# Reading a minibinder interface on CheX, change by change

The target is CheX, a chemotaxis protein, here from Verrucomicrobiae.

Target sequence: MIDDLEELVKAAVGEVFSTMLAQQIEPEPPNSPVVNGDATIAGSVGFIGNLTGIVYLYLPQGFAVRLTEKLLGISPQSVESEELVNDSVGELTNMVVGHLKSRLSDRGRSCVMTIPSIVRGTNFCIEPVSSTIRRLLTFRSHEHQVVVEILMRPDTSS

The site consists mainly of strands and neighbouring loops, including much of CheX from V112 to T132, with helix residues E82 and K101 also taking part. The binder is a 66-residue minibinder.

Starting design: MKILKMDPNYIIIDFFDDDDGFRKLILPNTNEDGEPTFNVYEVDDGKLKFEEILTEEEYEEFLKEL

Structure prediction before any mutation:
């Protein structure tokens, strides 16, 4: 379908982490294992249109708190609510997916985004049904693994 | 896998066919244009599996198949 989708994801994640968070991040080798731990938060943003699917951005919860501090420009340890972290993770997911949407639009694949949603859990990674396409990339920022997962409806002429 | 928190506005639809049952979970949402959308998951062996996102029109058609 999209031959360079993985490269678009790498570019989106790198751009958002660099420009909005001033946070080092690098892709891990292909097929690196997902190690979503006992406290994981995921932001999700759907895209609907010429290409339809959903993006999940998985973060260790403690890392998400630190990223929230960076995104909002507030003092360390001053994040006091899950809602602030939820909002920040949602906004980060929006930025990653918005970057992808722009590049997909350049390729004639227009879509609209959904409002972000938040899921929290232990050792979780949303799987697709068998008919749904999966692209999964992992990234490393120091000791933290960040996972981006794209689940897409197959292209259909009908 | 253990999901501890999810949007509380989900809809559960149970399907039964010859005493076999399966379950779908629907998460209503909104797109950037303010239109309703619906995330569809299949519940399988205690796991949520993403299936698709439906527009309002597609969801209305989906419901007719129930």
């Amino acid at each position: 379908m999209i031959d360079d989708l993985e490269e678009l994801v790498k570019a989106a994640v790198g751009e958002v982490f660099s420009t909005m968070l001033a946070q080092q991040i690098e892709p891990e080798p292909p097929n690196s294992p997902v190690v979503n731990g006992d406290a994981t938060i995921a932001g999700s943003v759907g895209f609907i249109g010429n290409l339809t699917g959903i993006v999940y951005l998985y973060l260790p919860q403690g890392f998400a708190v630190r990223l929230t501090e960076k995104l909002l420009g507030i003092s360390p340890q001053s994040v006091e609510s899950e809602e602030l972290v939820n909002d920040s993770v949602g906004e980060l997911t929006n930025m990653v997916v918005g970057h992808l949407k722009s590049r997909l639009s350049d390729r004639g694949r227009s879509c609209v985004m959904t409002i972000p949603s938040i899921v929290r859990g232990t050792n979780f990674c949303i799987e697709p049904v068998s008919s749904t396409i999966r692209r999964l990339l992992t990234f490393r920022s120091h000791e933290h693994q960040v996972v981006v997962e794209i689940l897409m409806r197959p292209d259909t002429s009908s | 896998m253990k999901i501890l928190k999810m949007d509380p506005n989900y809809i559960i639809i149970d399907f039964f066919d010859d005493d076999d049952g399966f379950r779908k979970l629907i998460l209503p949402n909104t797109n950037e244009d303010g239109e309703p959308t619906f995330n569809v998951y299949e519940v399988d062996d205690g796991k949520l599996k993403f299936e698709e996102i439906l527009t309002e029109e597609e969801y209305e058609e989906f419901l007719k198949e129930l």

All structures and binding outcomes here are computed predictions, not measurements. Each variant is compared with the baseline, the best design so far, and its changes are carried forward only if it becomes the new baseline. Changes always refer to binder residues, and target residues are marked as CheX's.

## 1. K49Q and E51I

Explain how K49Q with E51I alters predicted binding.

Prediction: It erodes binding.

Both positions lie on the binder's fourth strand. Q49 still touches CheX E127 but leaves V129. I51 keeps its packing on CheX V129 but loses the backbone hydrogen bond to T132, and binder F50 also slips off that threonine. The strand probably sits less snugly.

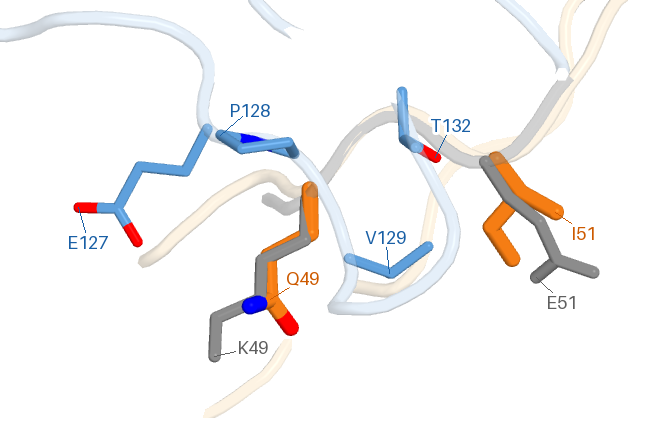
K49Q and E51I beside CheX E127, V129 and T132, with old side chains gray, new ones orange and target residues blue. In every panel, a dashed line is a polar contact in that particular model; the discussion ignores those that don't recur across predictions.

## 2. K5V and F50L

Do K5V and F50L together weaken predicted binding?

Prediction: Yes, severely.

In the baseline, binder loop residue K5 forms a salt bridge with CheX E82, while F50 packs against CheX I54, T132 and L151. Valine has no charge, and leucine offers less surface than a ring. The variant has no reliable pose, and either change could be responsible.

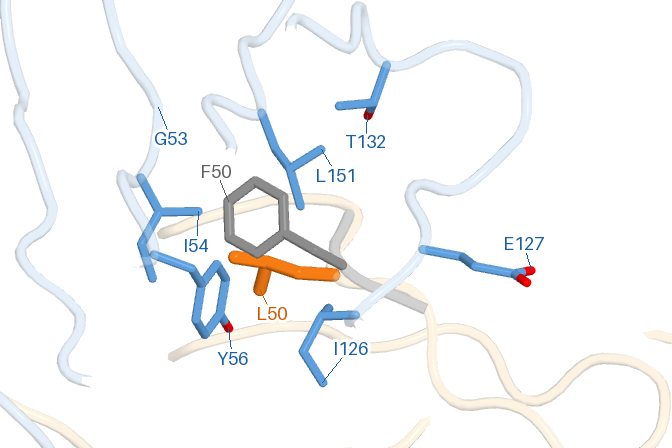
F50L near CheX I54, T132 and L151, with the variant overlaid on the earlier pose.

## 3. K2L, E42A and E52Q

Is it true that K2L, E42A and E52Q would leave predicted binding unaffected?

Prediction: Yes, essentially unaffected.

Binder position 2 trades a backbone hydrogen bond with CheX T122 for packing on F124. On the third strand, A42 only grazes CheX V129, and on the fourth, Q52 gives up the salt bridge to CheX R153. These losses may be minor or offset by the new packing.

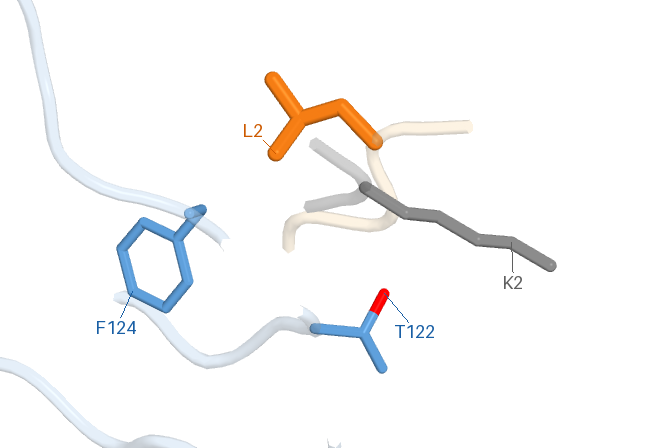
K2L beside CheX T122 and F124.

## 4. E52D

In your opinion, does E52D push predicted affinity up or down?

Prediction: Up.

Aspartate keeps the salt bridge to CheX R153, and the binder's I53 gains a backbone hydrogen bond to the same arginine. The shorter side chain plausibly draws R153 toward the strand. This variant becomes the baseline.

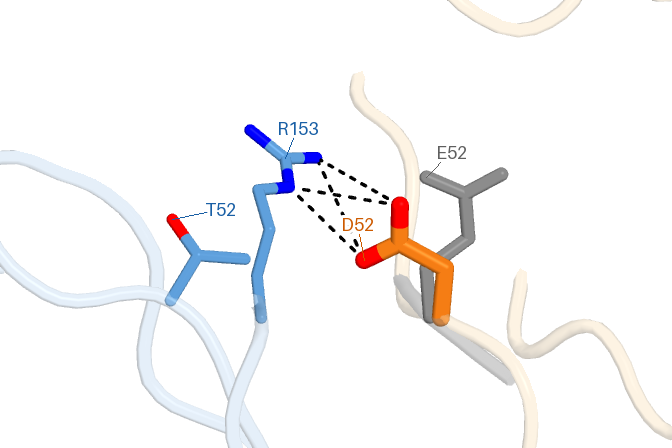
E52D with CheX T52 and R153.

## 5. K5Q and N29F

Tell me whether the K5Q, N29F variant gains or loses predicted affinity.

Prediction: It loses affinity.

Neutral Q5 has neither the lysine's salt bridge to CheX E82 nor its backbone hydrogen bond with R120. On the binder's second strand, F29 rests on CheX S117, whereas asparagine hydrogen-bonded to the I115 backbone. Either loss could matter.

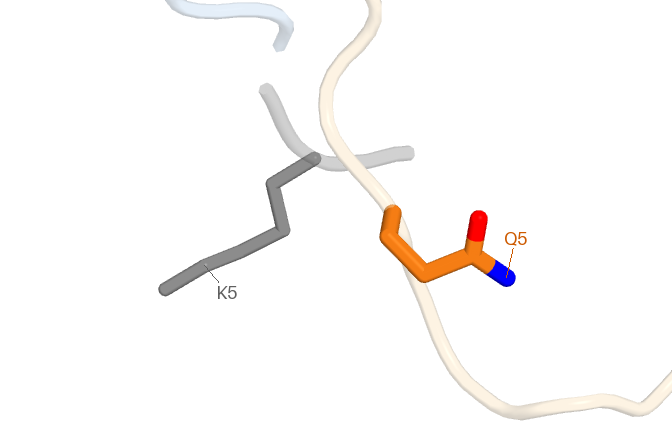
K5Q, with the old binder overlaid on the new pose and no target residue near enough to draw.

## 6. D52Y

Briefly, what does D52Y do to predicted binding?

Prediction: It erodes binding.

Tyrosine lies against CheX R153 but cannot pair with its charge. The arginine also loses its hydrogen bond to binder I53 and its salt bridge to binder helix residue E58. The ring seems to disrupt a whole polar network.

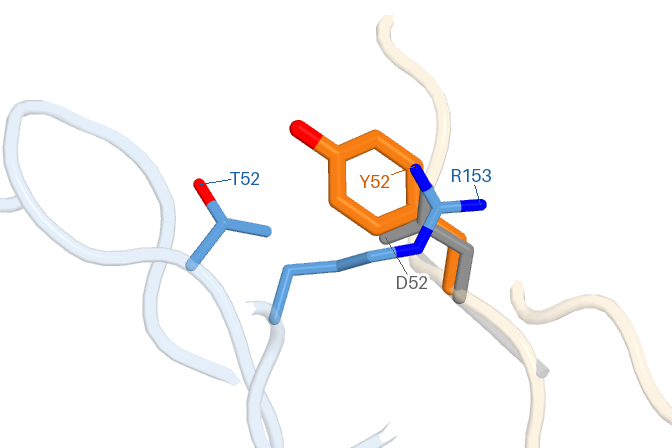
D52Y next to CheX T52 and R153.

## 7. E32L and K49Q

Does combining E32L with K49Q weaken predicted binding?

Prediction: No, binding looks unaffected.

In a binder loop, L32 forfeits the salt bridge to CheX K101 but keeps the backbone pairing with M113 and adds packing on T114 and I115, perhaps in compensation. Q49 retains only CheX V129. Since K49Q is tolerated here, E51I becomes the likelier culprit in variant 1.

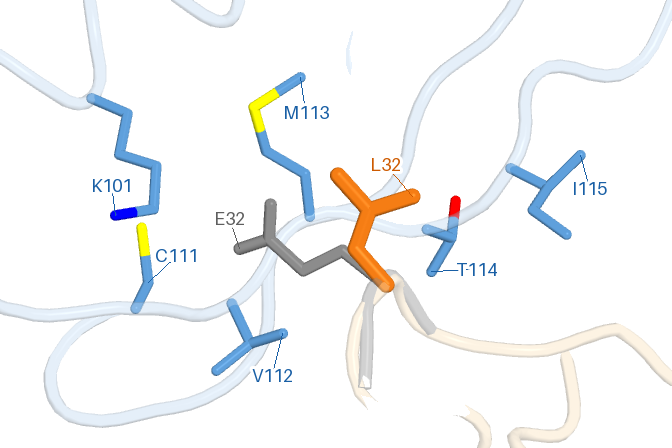
E32L among CheX K101, M113, T114 and I115.

## 8. M6F, P8K and T30Q

Would M6F, P8K and T30Q leave predicted binding untouched?

Prediction: No, binding would rise.

In the binder's opening loop, F6 packs on CheX V119 as methionine did. K8 hydrogen-bonds to the backbone of CheX P116, where proline, which has no hydrogen-bond donor, made no lasting contact. Q30 keeps its second-strand backbone pairing with CheX I115 and adds packing there. No single change can take the credit, and all three enter the baseline.

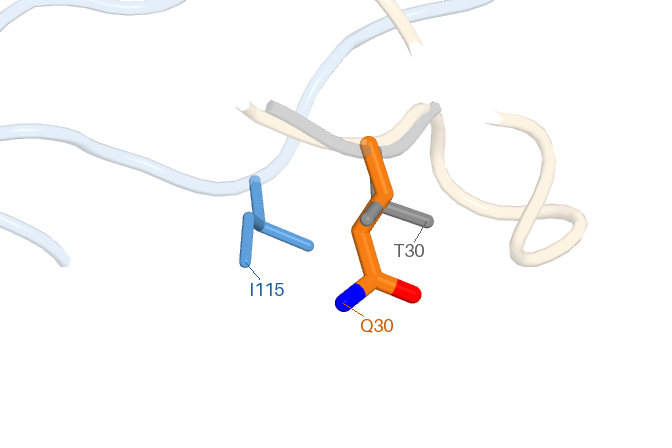
T30Q against CheX I115.

## 9. I3D and D20K

Which way do you think I3D and D20K push predicted affinity?

Prediction: Up.

Binder loop position 3 only brushes CheX R120 and G121, before and after, and position 20 on the second strand makes no steady contact in either form. The contacts do not explain the gain. Both changes join the baseline.

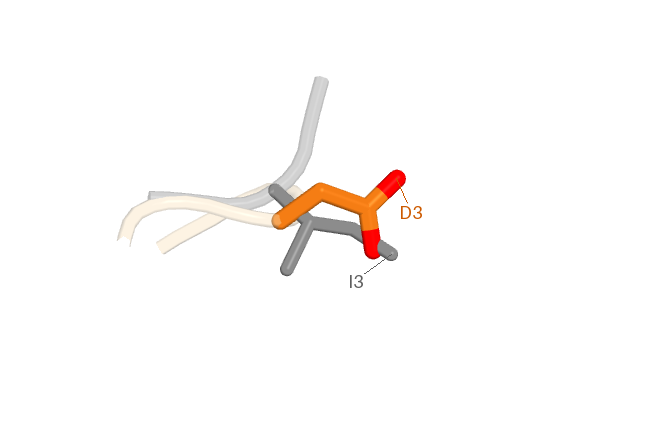
I3D, with no target residue close enough to draw.

## 10. D7E, K8L and E42D

Tell me whether the D7E, K8L, E42D variant gains or loses predicted affinity.

Prediction: It loses affinity.

Binder D7 packs on CheX S117 and hydrogen-bonds to the I118 backbone. The longer E7 keeps the backbone pairing but drops the additional hydrogen bond and approaches the like charge of CheX D87. L8 touches CheX S117 instead of bonding to P116, while position 42 stays marginal. The loop changes look the likelier cause.

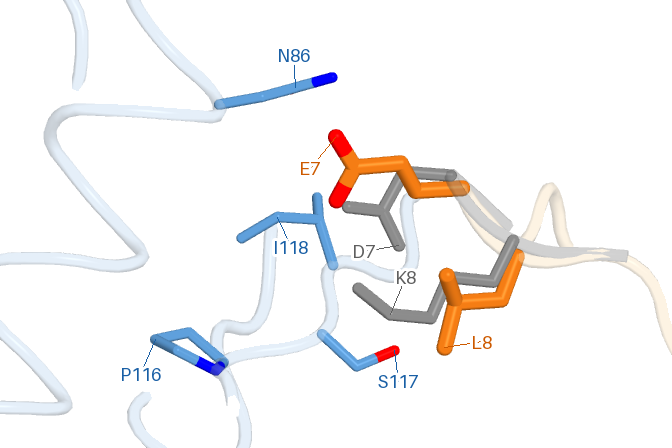
D7E and K8L beside CheX P116, S117 and I118.

## 11. L4W, L27H and Q30H

Explain briefly how L4W, L27H and Q30H alter predicted binding.

Prediction: They erode binding.

Binder L4 packs on CheX V119 and F124, whereas tryptophan, possibly too large, only skims V119 and R120. H30 keeps the backbone pairing with CheX I115 but loses the packing. Second-strand position 27 remains at the fringe of CheX S117. The binder's K8 and N29 also lose hydrogen bonds, so the damage is hard to assign.

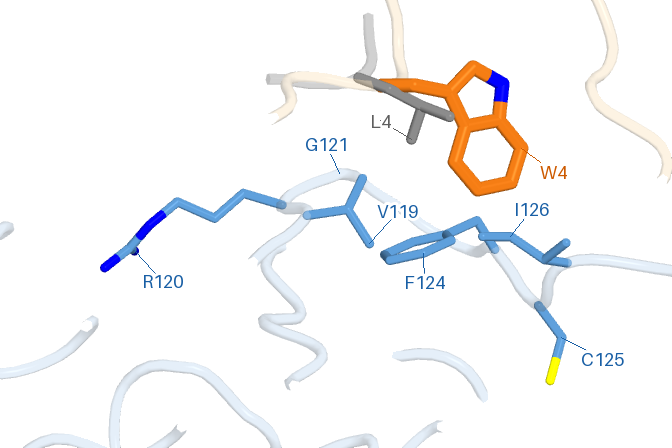
L4W near CheX V119, R120 and F124.

## 12. N31L

Does N31L weaken predicted binding?

Prediction: No, it looks unaffected.

On the binder's second strand, leucine keeps the contact with CheX V112 and adds T114. Its neighbour E32, however, loses the salt bridge to CheX K101 and a hydrogen bond to M113. Nonpolar gains and polar losses may cancel.

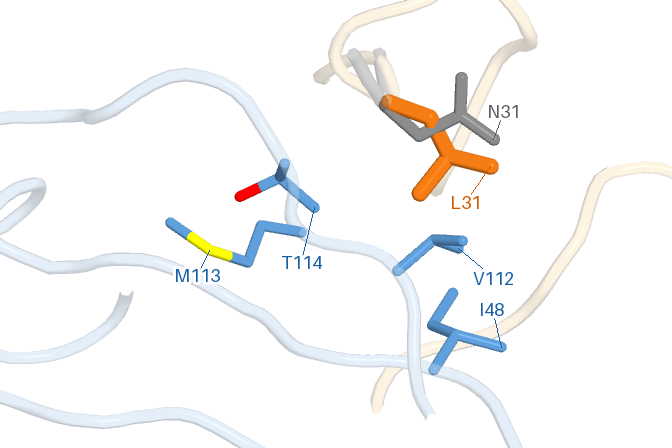
N31L beside CheX V112, M113 and T114.

## 13. K49H

Is it true that K49H would leave predicted binding unaffected?

Prediction: Yes, essentially so.

The binder's lysine packs on CheX E127, and histidine reaches both E127 and V129. The lysine forms no salt bridge here, which may be why its charge seems dispensable.

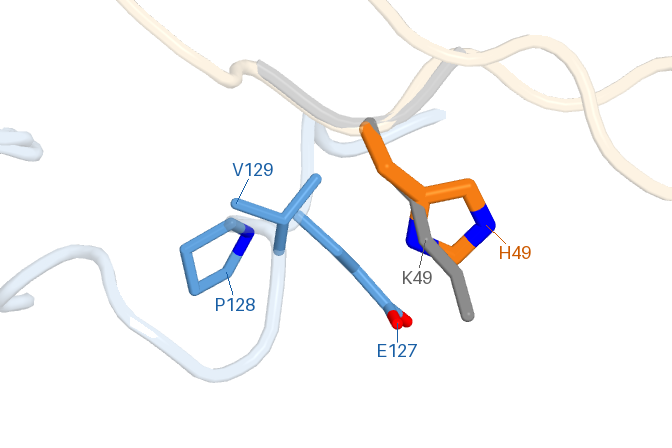
K49H alongside CheX E127, P128 and V129.

## 14. D7V and D52Q

In your view, do D7V and D52Q push predicted affinity up or down?

Prediction: Down.

V7 keeps its backbone pairing with CheX I118, but has no polar side chain for the additional hydrogen bond and leaves S117. Q52 loses the salt bridge to CheX R153. Glutamine at 52 was tolerated in variant 3, but there it replaced the less favored glutamate, so both changes may contribute here.

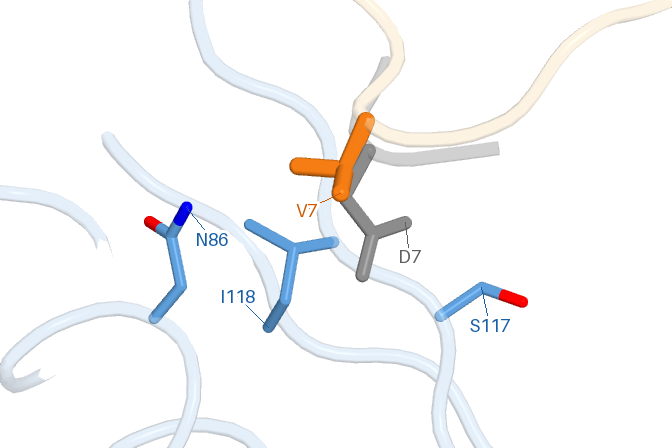
D7V beside CheX S117 and I118.

## 15. N29Y

Tell me whether the N29Y variant gains or loses predicted affinity.

Prediction: It loses affinity.

Binder N29 hydrogen-bonds to CheX S117 and the I115 backbone, while tyrosine merely rests on S117. Binder K8 also loses its bond to CheX P116. The ring may crowd this spot, as phenylalanine may have done in variant 5.

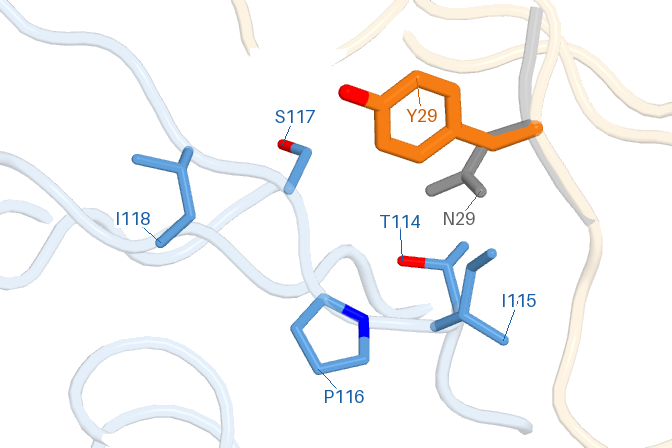
N29Y near CheX I115, P116 and S117.

## 16. I53V

What does I53V do to predicted binding?

Prediction: It leaves binding about as is.

One carbon smaller, valine on the binder's fourth strand loses touch with CheX G53 but keeps the packing on I48 and the backbone hydrogen bond to R153. The extra carbon apparently adds little.

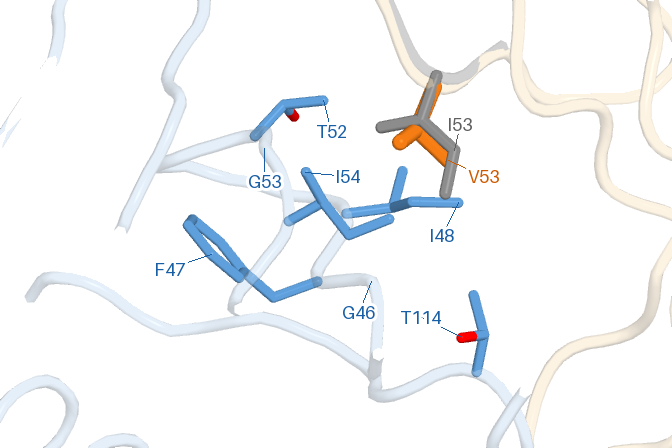
I53V with CheX I48 and G53.

## 17. N29L

Does N29L weaken predicted binding?

Prediction: No, binding looks unaffected.

Leucine replaces the asparagine's hydrogen bonds to CheX I115 and S117 with packing on both. Those bonds therefore seem replaceable, suggesting that tyrosine's problem at binder position 29 is size or shape.

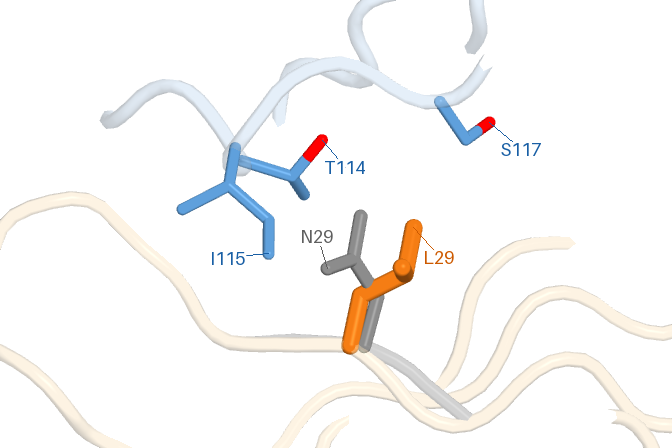
N29L against CheX I115 and S117.

## 18. L48I, F50Y and T55N

Would L48I, F50Y and T55N leave predicted binding unaffected?

Prediction: No, binding would drop sharply.

All three sit on the binder's fourth strand. In the baseline, L48 packs on CheX I126, F50 nestles against CheX I54, T132 and L151, and T55 just reaches CheX I48. No dependable pose emerges for the variant. Tyrosine's hydroxyl may suit that largely nonpolar pocket poorly, though the other changes cannot be excluded.

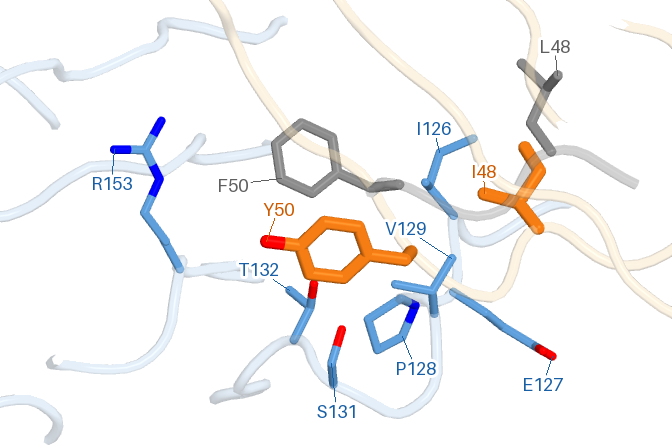
F50Y and L48I near CheX I126, V129 and T132, with the variant overlaid on the earlier pose.

## What this target wants

The best design is variant 9, which carries I3D, M6F, P8K, D20K, T30Q and E52D. It is predicted to bind far better than the starting design, with a confidently modelled interface.

Final design: MKDLKFDKNYIIIDFFDDDKGFRKLILPNQNEDGEPTFNVYEVDDGKLKFEDILTEEEYEEFLKEL

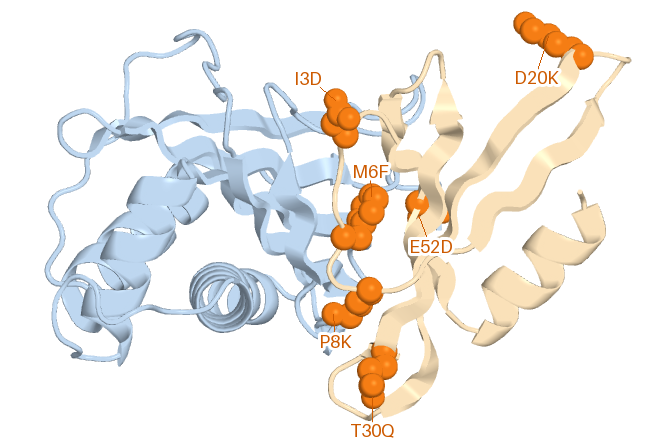
The final complex, with CheX pale blue, the binder pale orange and side chains that differ from the start as orange spheres.

The predictions favor three stretches of binder that pair backbone to backbone with CheX. In the opening loop, they favor leucine at 4 against CheX V119 and F124, lysine at 5 for CheX E82, a short acid at 7 beside CheX I118, and a hydrogen-bond donor at 8 for CheX P116. That evidence comes from combined changes.

Along binder positions 29 to 32, they favor keeping the backbone bonds to CheX M113 and I115, with a medium-sized asparagine or leucine at 29. Positions 31 and 32 appear to tolerate leucine too.

On the fourth strand, they favor phenylalanine at 50. Both variants that replace it suffer large predicted losses, although neither isolates it. Position 51 should keep its backbone bond to CheX T132, and aspartate at 52, facing CheX R153, is the only change predicted to help when made alone. Position 49 is permissive, and 53 accepts isoleucine or valine.

The predictions argue against aromatic rings at binder positions 29 and 52 and, more tentatively, against tryptophan at 4, losing the charge at 5, or lengthening the acid at 7 toward CheX D87.